# Mutating a minibinder against a bacterial thioredoxin

The starting design is a 92-residue minibinder that lays two helices against a mostly helical face of its target, a thiol-disulfide isomerase/thioredoxin from Gammaproteobacteria.

Target sequence: MAHFYEYLEFSSDEDRENQLEVYVDVKLEAETEEKLKAVGVQGDWLVMAEPYCPDCVEIVAYFQRMTKLNPNINVKYVSRKDNKDRKHFDSDEQQQAVISAQKIPSIFDIRNGKTELVLCEFPQFLKQKMEAEPEKFDELKADFRMGKFGKQVEAELLEILTKA

Starting design: GKITITARFYDRDGGEIETIEVELDDDEDEDEDEEEIELEVLDDDPDEEDLFLIAYYYMYRALKERGLDGLLDALREAMDQFFAQLRRARGQ

Predicted complex (target, then binder):
């Protein structure tokens, strides 16, 4: 499993620079920061992502900025390209769950050895918008990739990270 | 030539928090082509890892904007040495 600085090397130099640009520009709400810093329970998360993917760029930027606020929240990364290499996983069950998700970004809750998929490809709020207005799918995806839904991404990831 | 890039980190009140300086030298002749690049970064409370990631991003962009692509490998190498040390300190 990889740390964020190793995740940045999963794709090209240009993709790394683009990921860092979005990461640096994230601005979290004060309430979000306050809630995340107050988390006292250990969290363990696995993210399958690659910086070449614009959807990953957006989600990882927020997820990493949010999880770094609290040392009780541990985050690891794996590339989809290398997810068949068993050495990146704690168990065969974890690896199988990651391979089965197929899409990036995918976020898994792995606390206490479980492997629970909590986000796959798009946040749930965006999937709901796309289902409600299927003729706007490409527009909604482009808006998401441009960061227009940043506050909704932040809110959904906060719910994910603070669930018991 | 020799180029010194300095990233100065400031809090929201304008107070300087931290300074990261990298010296890059890709010229064997060491002539008079000294240049100083200064970058201002606003960040409220960076940890050590983020401080270097943010500094790397701004320094990389500054070199690209100035047409100094020949120094990008040297910059990467300097930052790779930091991350290798960080990994060793973590026991990885």
């Amino acid at each position: 499993m990889a740390h964020f600085y190793e995740y940045l090397e999963f794709s090209s130099d240009e993709d790394r620079e683009n990921q860092l640009e979005v990461y640096v520009d994230v601005k979290l709400e004060a309430e979000t920061e306050e809630k995340l810093k107050a988390v006292g329970v250990q969290g363990d998360w696995l993210v399958m992502a690659e910086p070449y993917c614009p959807d990953c760029v957006e989600i990882v930027a927020y997820f990493q900025r949010m999880t770094k606020l609290n040392p009780n929240i541990n985050v690891k990364y794996v590339s989809r390209k290398d997810n068949k290499d068993r050495k990146h996983f704690d168990s065969d069950e974890q690896q199988q769950a990651v391979i089965s998700a197929q899409k990036i970004p995918s976020i898994f809750d792995i606390r206490n050895g479980k492997t629970e998929l909590v986000l796959c490809e798009f946040p749930q709020f965006l999937k709901q918008k796309m289902e409600a207005e299927p003729e706007k799918f490409d527009e909604l995806k482009a808006d998401f990739r441009m960061g227009k839904f940043g506050k909704q991404v932040e809110a959904e990831l906060l719910e994910i990270l603070t669930k018991a | 030539g020799k180029i010194t890039i300095t990233a100065r980190f400031y809090d929201r009140d304008g107070g300087e928090i931290e300074t990261i300086e990298v010296e890059l030298d890709d010229d064997e002749d060491e002539d008079e082509d000294e240049e100083e690049i200064e970058l201002e970064v606003l960040d409220d409370d960076p940890d050590e890892e983020d401080l270097f990631l943010i500094a790397y991003y701004y320094m990389y962009r500054a070199l690209k904007e100035r047409g100094l692509d020949g120094l990008l490998d040297a910059l990467r190498e300097a930052m790779d040495q930091f991350f290798a040390q960080l990994r060793r300190a973590r026991g990885q």

On the binder's first helix, Leu53, Ile54 and Tyr57 cover the target's hydrophobic Phe4, Leu20 and Val24. On the second, Phe83 and Arg87 rest against target Tyr5, while Arg76 pairs with target Glu9 and Asp13. Binder Asp47 and Asp50 form salt bridges with target Lys68.

All structures and binding effects here are computed, not measured, and may be mistaken. Each step mutates the best design so far and is compared with it.

## Step 1: Y56W/F83L

Q: How does Y56W/F83L affect the thermodynamic favourability of binding?

A: It is predicted to go down, so the starting design stays. Binder Tyr56, on the first helix, hydrogen-bonds to target Arg16, and binder Phe83 meets target Tyr5. Losing a hydroxyl at one site or a ring at the other could matter, but the variant cannot be placed reliably enough to tell.

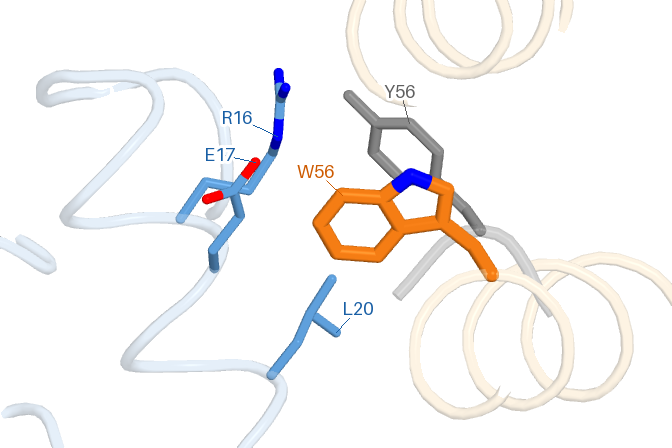
Y56W near target Arg16, Glu17 and Leu20, with the old side chain gray, the new one orange and target residues blue. Only one of the repeated predictions is pictured each time, with dashes for its possible hydrogen bonds; some don't hold up in repeat predictions, and the text doesn't count them.

## Step 2: D45Y/R76W

Q: What effect does D45Y/R76W have on affinity for the target?

A: Predicted affinity increases, and both mutations are kept. Binder Trp76 gives up arginine's salt bridges but hydrogen-bonds to target Glu9 and lies against target Arg16, plausibly easing repulsion between positive charges. Binder loop position 45 makes no lasting contact before or after, though it may contribute indirectly.

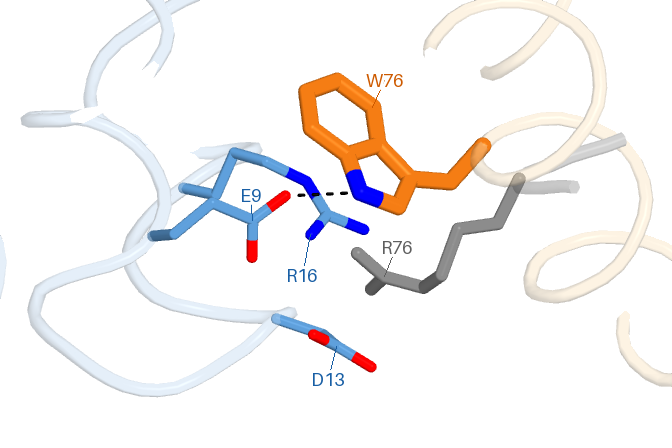
R76W beside target Glu9, Asp13 and Arg16.

## Step 3: L53W/Y56E

Q: Suppose we swap in L53W/Y56E. Is that an upgrade for binding?

A: No, it is a large predicted downgrade. Beforehand, binder Leu53 touches target Phe4 and Leu20, and binder Tyr56 is now modelled against target Glu17 and Leu20. The variant has no dependable bound structure, so contacts cannot show which mutation is responsible.

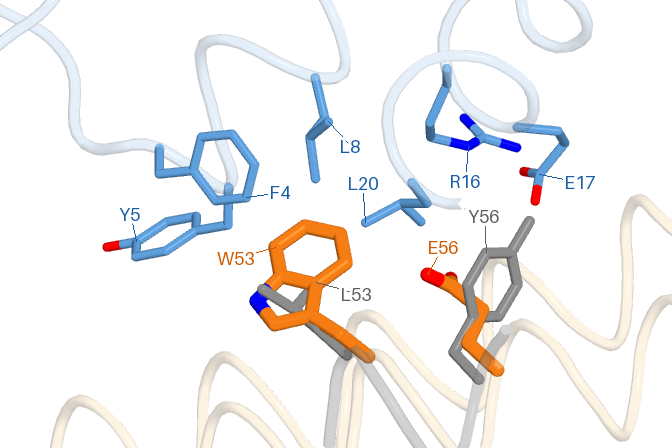
L53W/Y56E laid onto the earlier design's pose, near target Phe4, Arg16, Glu17 and Leu20.

## Step 4: L53W/R90L

Q: What happens to the favourability of binding with L53W/R90L?

A: It falls in the prediction. Binder Trp53 keeps target Leu20 and reaches Tyr5 and Leu8, but leaves Phe4. Binder position 90, on the second helix, has no stable contact either way. The bulky indole may fit less well than leucine, although it is not tested alone.

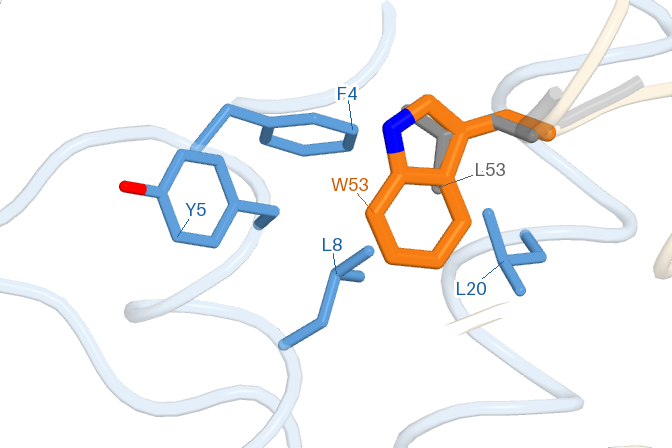
L53W among target Phe4, Tyr5, Leu8 and Leu20.

## Step 5: P46V/D73L

Q: How does affinity respond to P46V/D73L?

A: Computed affinity increases, and both mutations carry forward. In the binder's loop, Val46 leans on target Lys68 as proline does. On its second helix, Leu73 finds no steady partner but removes a negative charge near target Asp13, which may help. Binder Leu86 and Arg90 also gain contact with target Tyr5 and His3, respectively.

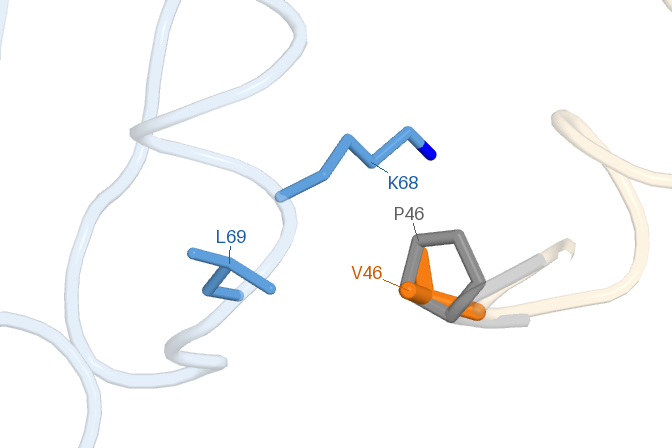
P46V beside target Lys68 and Leu69.

## Step 6: D44N/E49D

Q: Would swapping in D44N/E49D be an upgrade?

A: No, binding is predicted to be much weaker. Binder Glu49, on the first helix, links the backbone of target Tyr5 with the charge of target Lys68. Asp49 only grazes that tyrosine, suggesting it is too short for the job. Binder Asn44 also loses a faint loop contact with target Arg65.

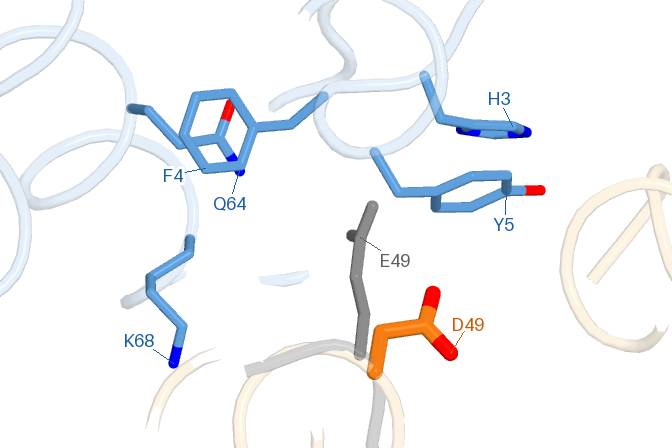
E49D near target His3, Tyr5 and Lys68.

## Step 7: F83D/L86F

Q: How is the favourability of binding affected by F83D/L86F?

A: It drops sharply in the model. Binder Phe83 and Leu86, both on the second helix, press against target Tyr5. Afterwards, Asp83 scarcely reaches that ring and Phe86 holds no steady contact. Losing this hydrophobic cover is a likely cost.

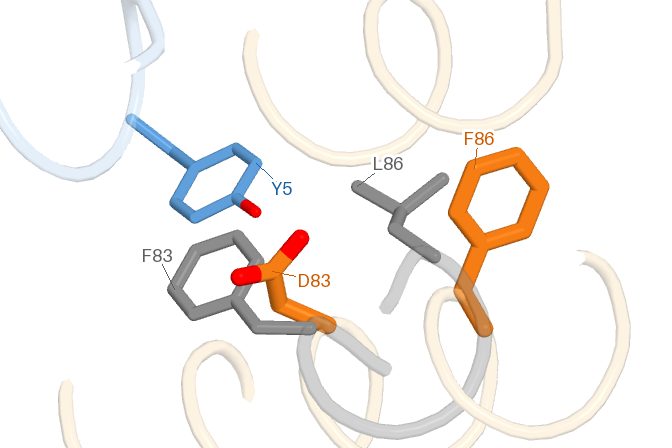
F83D/L86F around target Tyr5.

## Step 8: D50V/Y57H/W76H

Q: What does D50V/Y57H/W76H do to affinity?

A: Predicted affinity decreases greatly. On the binder's first helix, Val50 touches target Tyr23 but loses aspartate's hydrogen bond to it, while His57 adds hydrogen bonds to target Glu17 and Glu21. Binder His76 bonds to target Arg16 in place of Glu9. The whole binder shifts, and the new bonds apparently fail to repay what is lost.

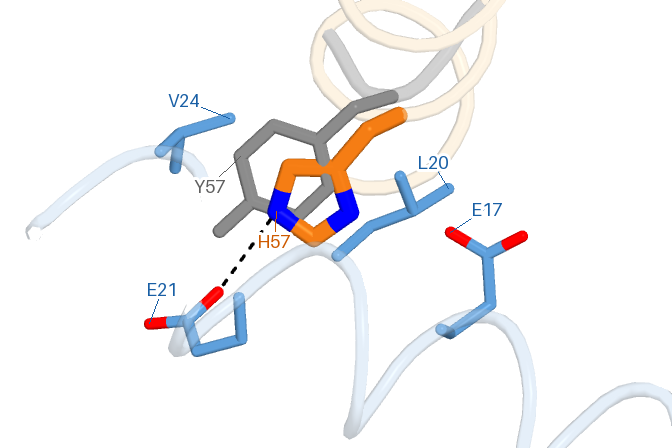
Y57H beside target Glu17, Leu20, Glu21 and Val24.

## Step 9: D50H/W76Y

Q: Suppose the binder carries D50H/W76Y. Is that an upgrade?

A: No, the model makes it a severe downgrade. Binder His50 still hydrogen-bonds to target Tyr23, and binder Tyr76 keeps tryptophan's contacts with target Glu9 and Arg16, so these contacts explain little. Removing an acid near target Arg65 and Lys68 is one possible cost.

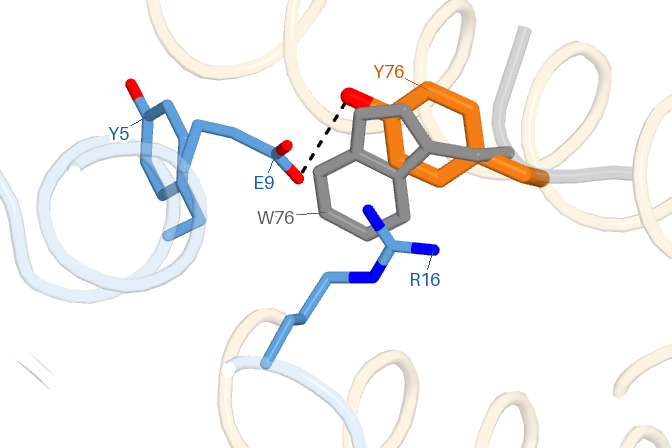
W76Y near target Tyr5, Glu9 and Arg16.

## Step 10: Y58M/F83Q/R90L

Q: Where does Y58M/F83Q/R90L take the favourability of binding?

A: Far down, by prediction. The mutations replace binder Tyr58, which brushes target Val24 from the first helix, binder Phe83, which covers target Tyr5, and binder Arg90, which hydrogen-bonds to target His3. No trustworthy pose emerges, but the result fits a preference for phenylalanine at 83.

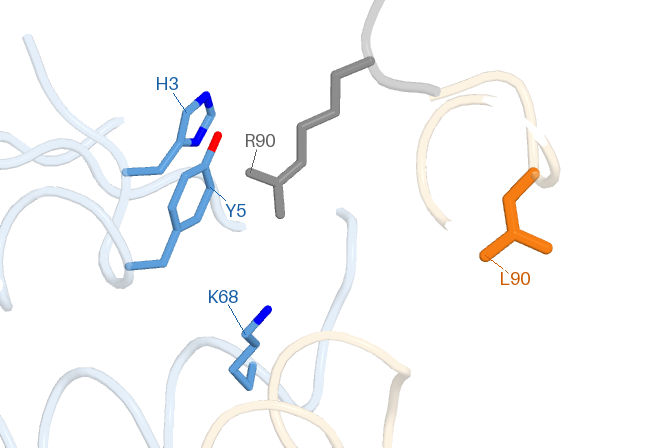
R90L laid onto the earlier design's pose, near target His3, Tyr5 and Lys68.

## Step 11: Y60I/W76Y

Q: What is the effect of Y60I/W76Y on affinity?

A: There is no discernible predicted effect, so neither mutation is kept. On the binder's first helix, Ile60 touches target Glu17 as tyrosine does. Binder Tyr76 trades target Glu9 and Arg16 for Asp13 and Glu17, and gains may balance losses. Since Tyr76 is tolerated here, suspicion in step 9 leans toward D50H.

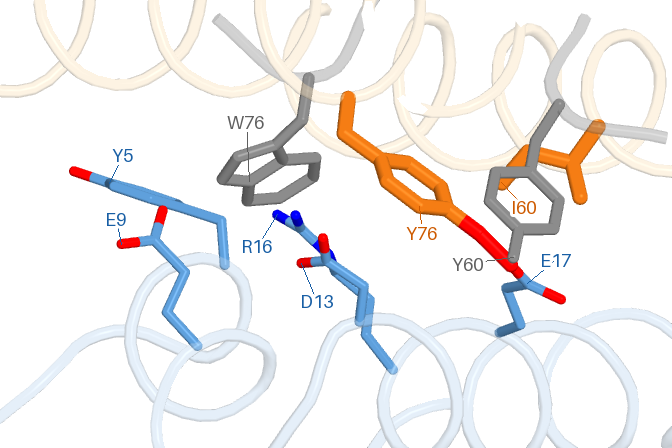
Y60I/W76Y near target Glu9, Asp13, Arg16 and Glu17.

## Step 12: D44P/Y57T

Q: If we swap in D44P/Y57T, is binding upgraded?

A: No, the prediction is more of a wash, and the best design so far stands. Binder Pro44 turns a faint contact with target Arg65 into a backbone hydrogen bond. Binder Thr57 still meets target Glu21 and Val24 and adds Leu20, so a ring may be dispensable here.

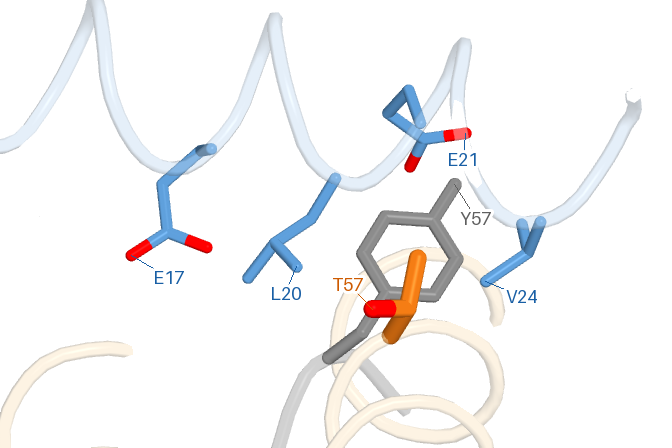
Y57T beside target Leu20, Glu21 and Val24.

## Step 13: D47N/L53R/Y60H

Q: How does the favourability of binding change with D47N/L53R/Y60H?

A: It is computed to fall steeply. Beforehand, binder loop residue Asp47 pairs with target Lys68, binder Leu53 nestles among target Phe4, Tyr5 and Leu8, and binder Tyr60 meets target Glu17. Putting a charge into that hydrophobic cluster is plausibly costly, but the variant's placement is too uncertain to confirm it.

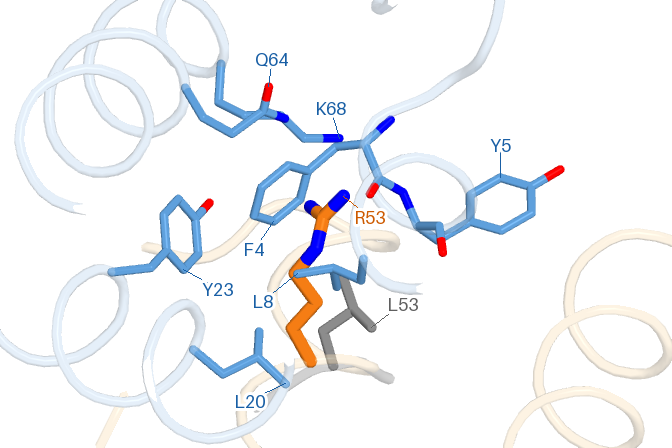
L53R laid onto the earlier design's pose, among target Phe4, Tyr5, Leu8 and Leu20.

## Step 14: Y57R/W76K

Q: How does affinity fare with Y57R/W76K?

A: Modelled affinity decreases. Binder Arg57 adds salt bridges to target Glu17 and Glu21, and binder Lys76 pairs with target Glu9 while sitting near the like charge of target Arg16. Meanwhile, binder Glu49 lets go of target Tyr5. Exposed salt bridges compete with water and may be worth too little to compensate.

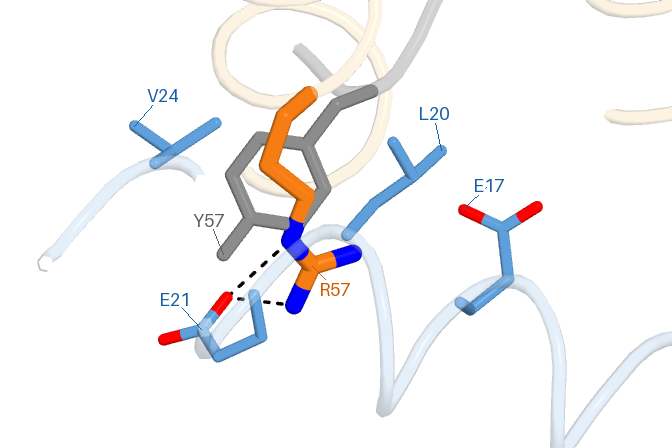
Y57R beside target Glu17, Leu20, Glu21 and Val24.

## Step 15: Y56E/Y60W/W76R

Q: Suppose we introduce Y56E/Y60W/W76R. Is that an upgrade?

A: Yes, it is a predicted upgrade, and all three are kept. Binder Glu56 exchanges tyrosine's hydrogen bonds and packing for a salt bridge with target Arg16, despite nearby target Glu17. Binder Trp60 extends from target Glu17 to Asp13, and binder Arg76 regains its bridges to target Glu9 and Asp13. The new acid may offset repulsion between the two arginines, though no mutation can be credited alone.

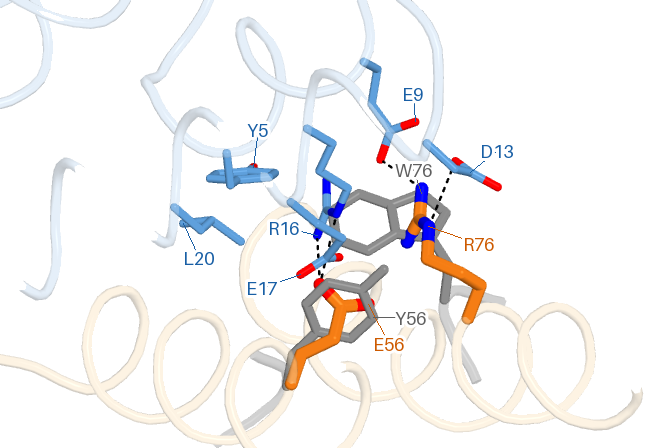
Y56E/W76R near target Glu9, Asp13, Arg16 and Glu17.

## What this target wants

The best design overall comes from step 15 and is predicted to bind far better than the start, with a confidently modelled interface. It carries D45Y/P46V/Y56E/Y60W/D73L, with position 76 back to arginine.

Final design: GKITITARFYDRDGGEIETIEVELDDDEDEDEDEEEIELEVLDDYVDEEDLFLIAEYYMWRALKERGLDGLLLALREAMDQFFAQLRRARGQ

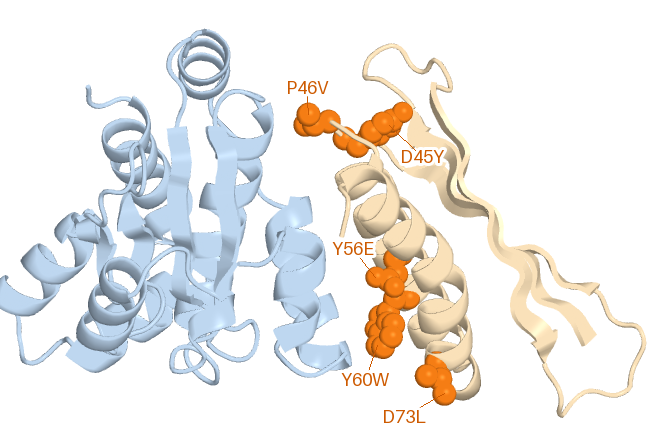
The final complex, with the target pale blue, the binder pale orange and side chains that differ from the start as orange spheres.

The predictions favour a hydrophobic centre: binder Leu53 against target Phe4, Tyr5, Leu8 and Leu20, with binder Phe83 and Leu86 covering that same tyrosine. Beside it, they favour binder acids at 47, 49 and 50 around target Lys68, with glutamate's reach at 49 and a hydrogen bond from 50 to target Tyr23.

At the target's charged patch of Glu9, Asp13, Arg16 and Glu17, the favoured binder combination is Glu56, Trp60 and Arg76, with an uncharged residue at 73. Binder positions 57 and 60 appear to tolerate smaller side chains that preserve packing.

Because every step combines mutations, these preferences are inferences. The predictions argue against extra bulk or charge at binder position 53, replacing Phe83, shortening Glu49, removing the acid at 50, and adding polar contacts at the expense of existing ones.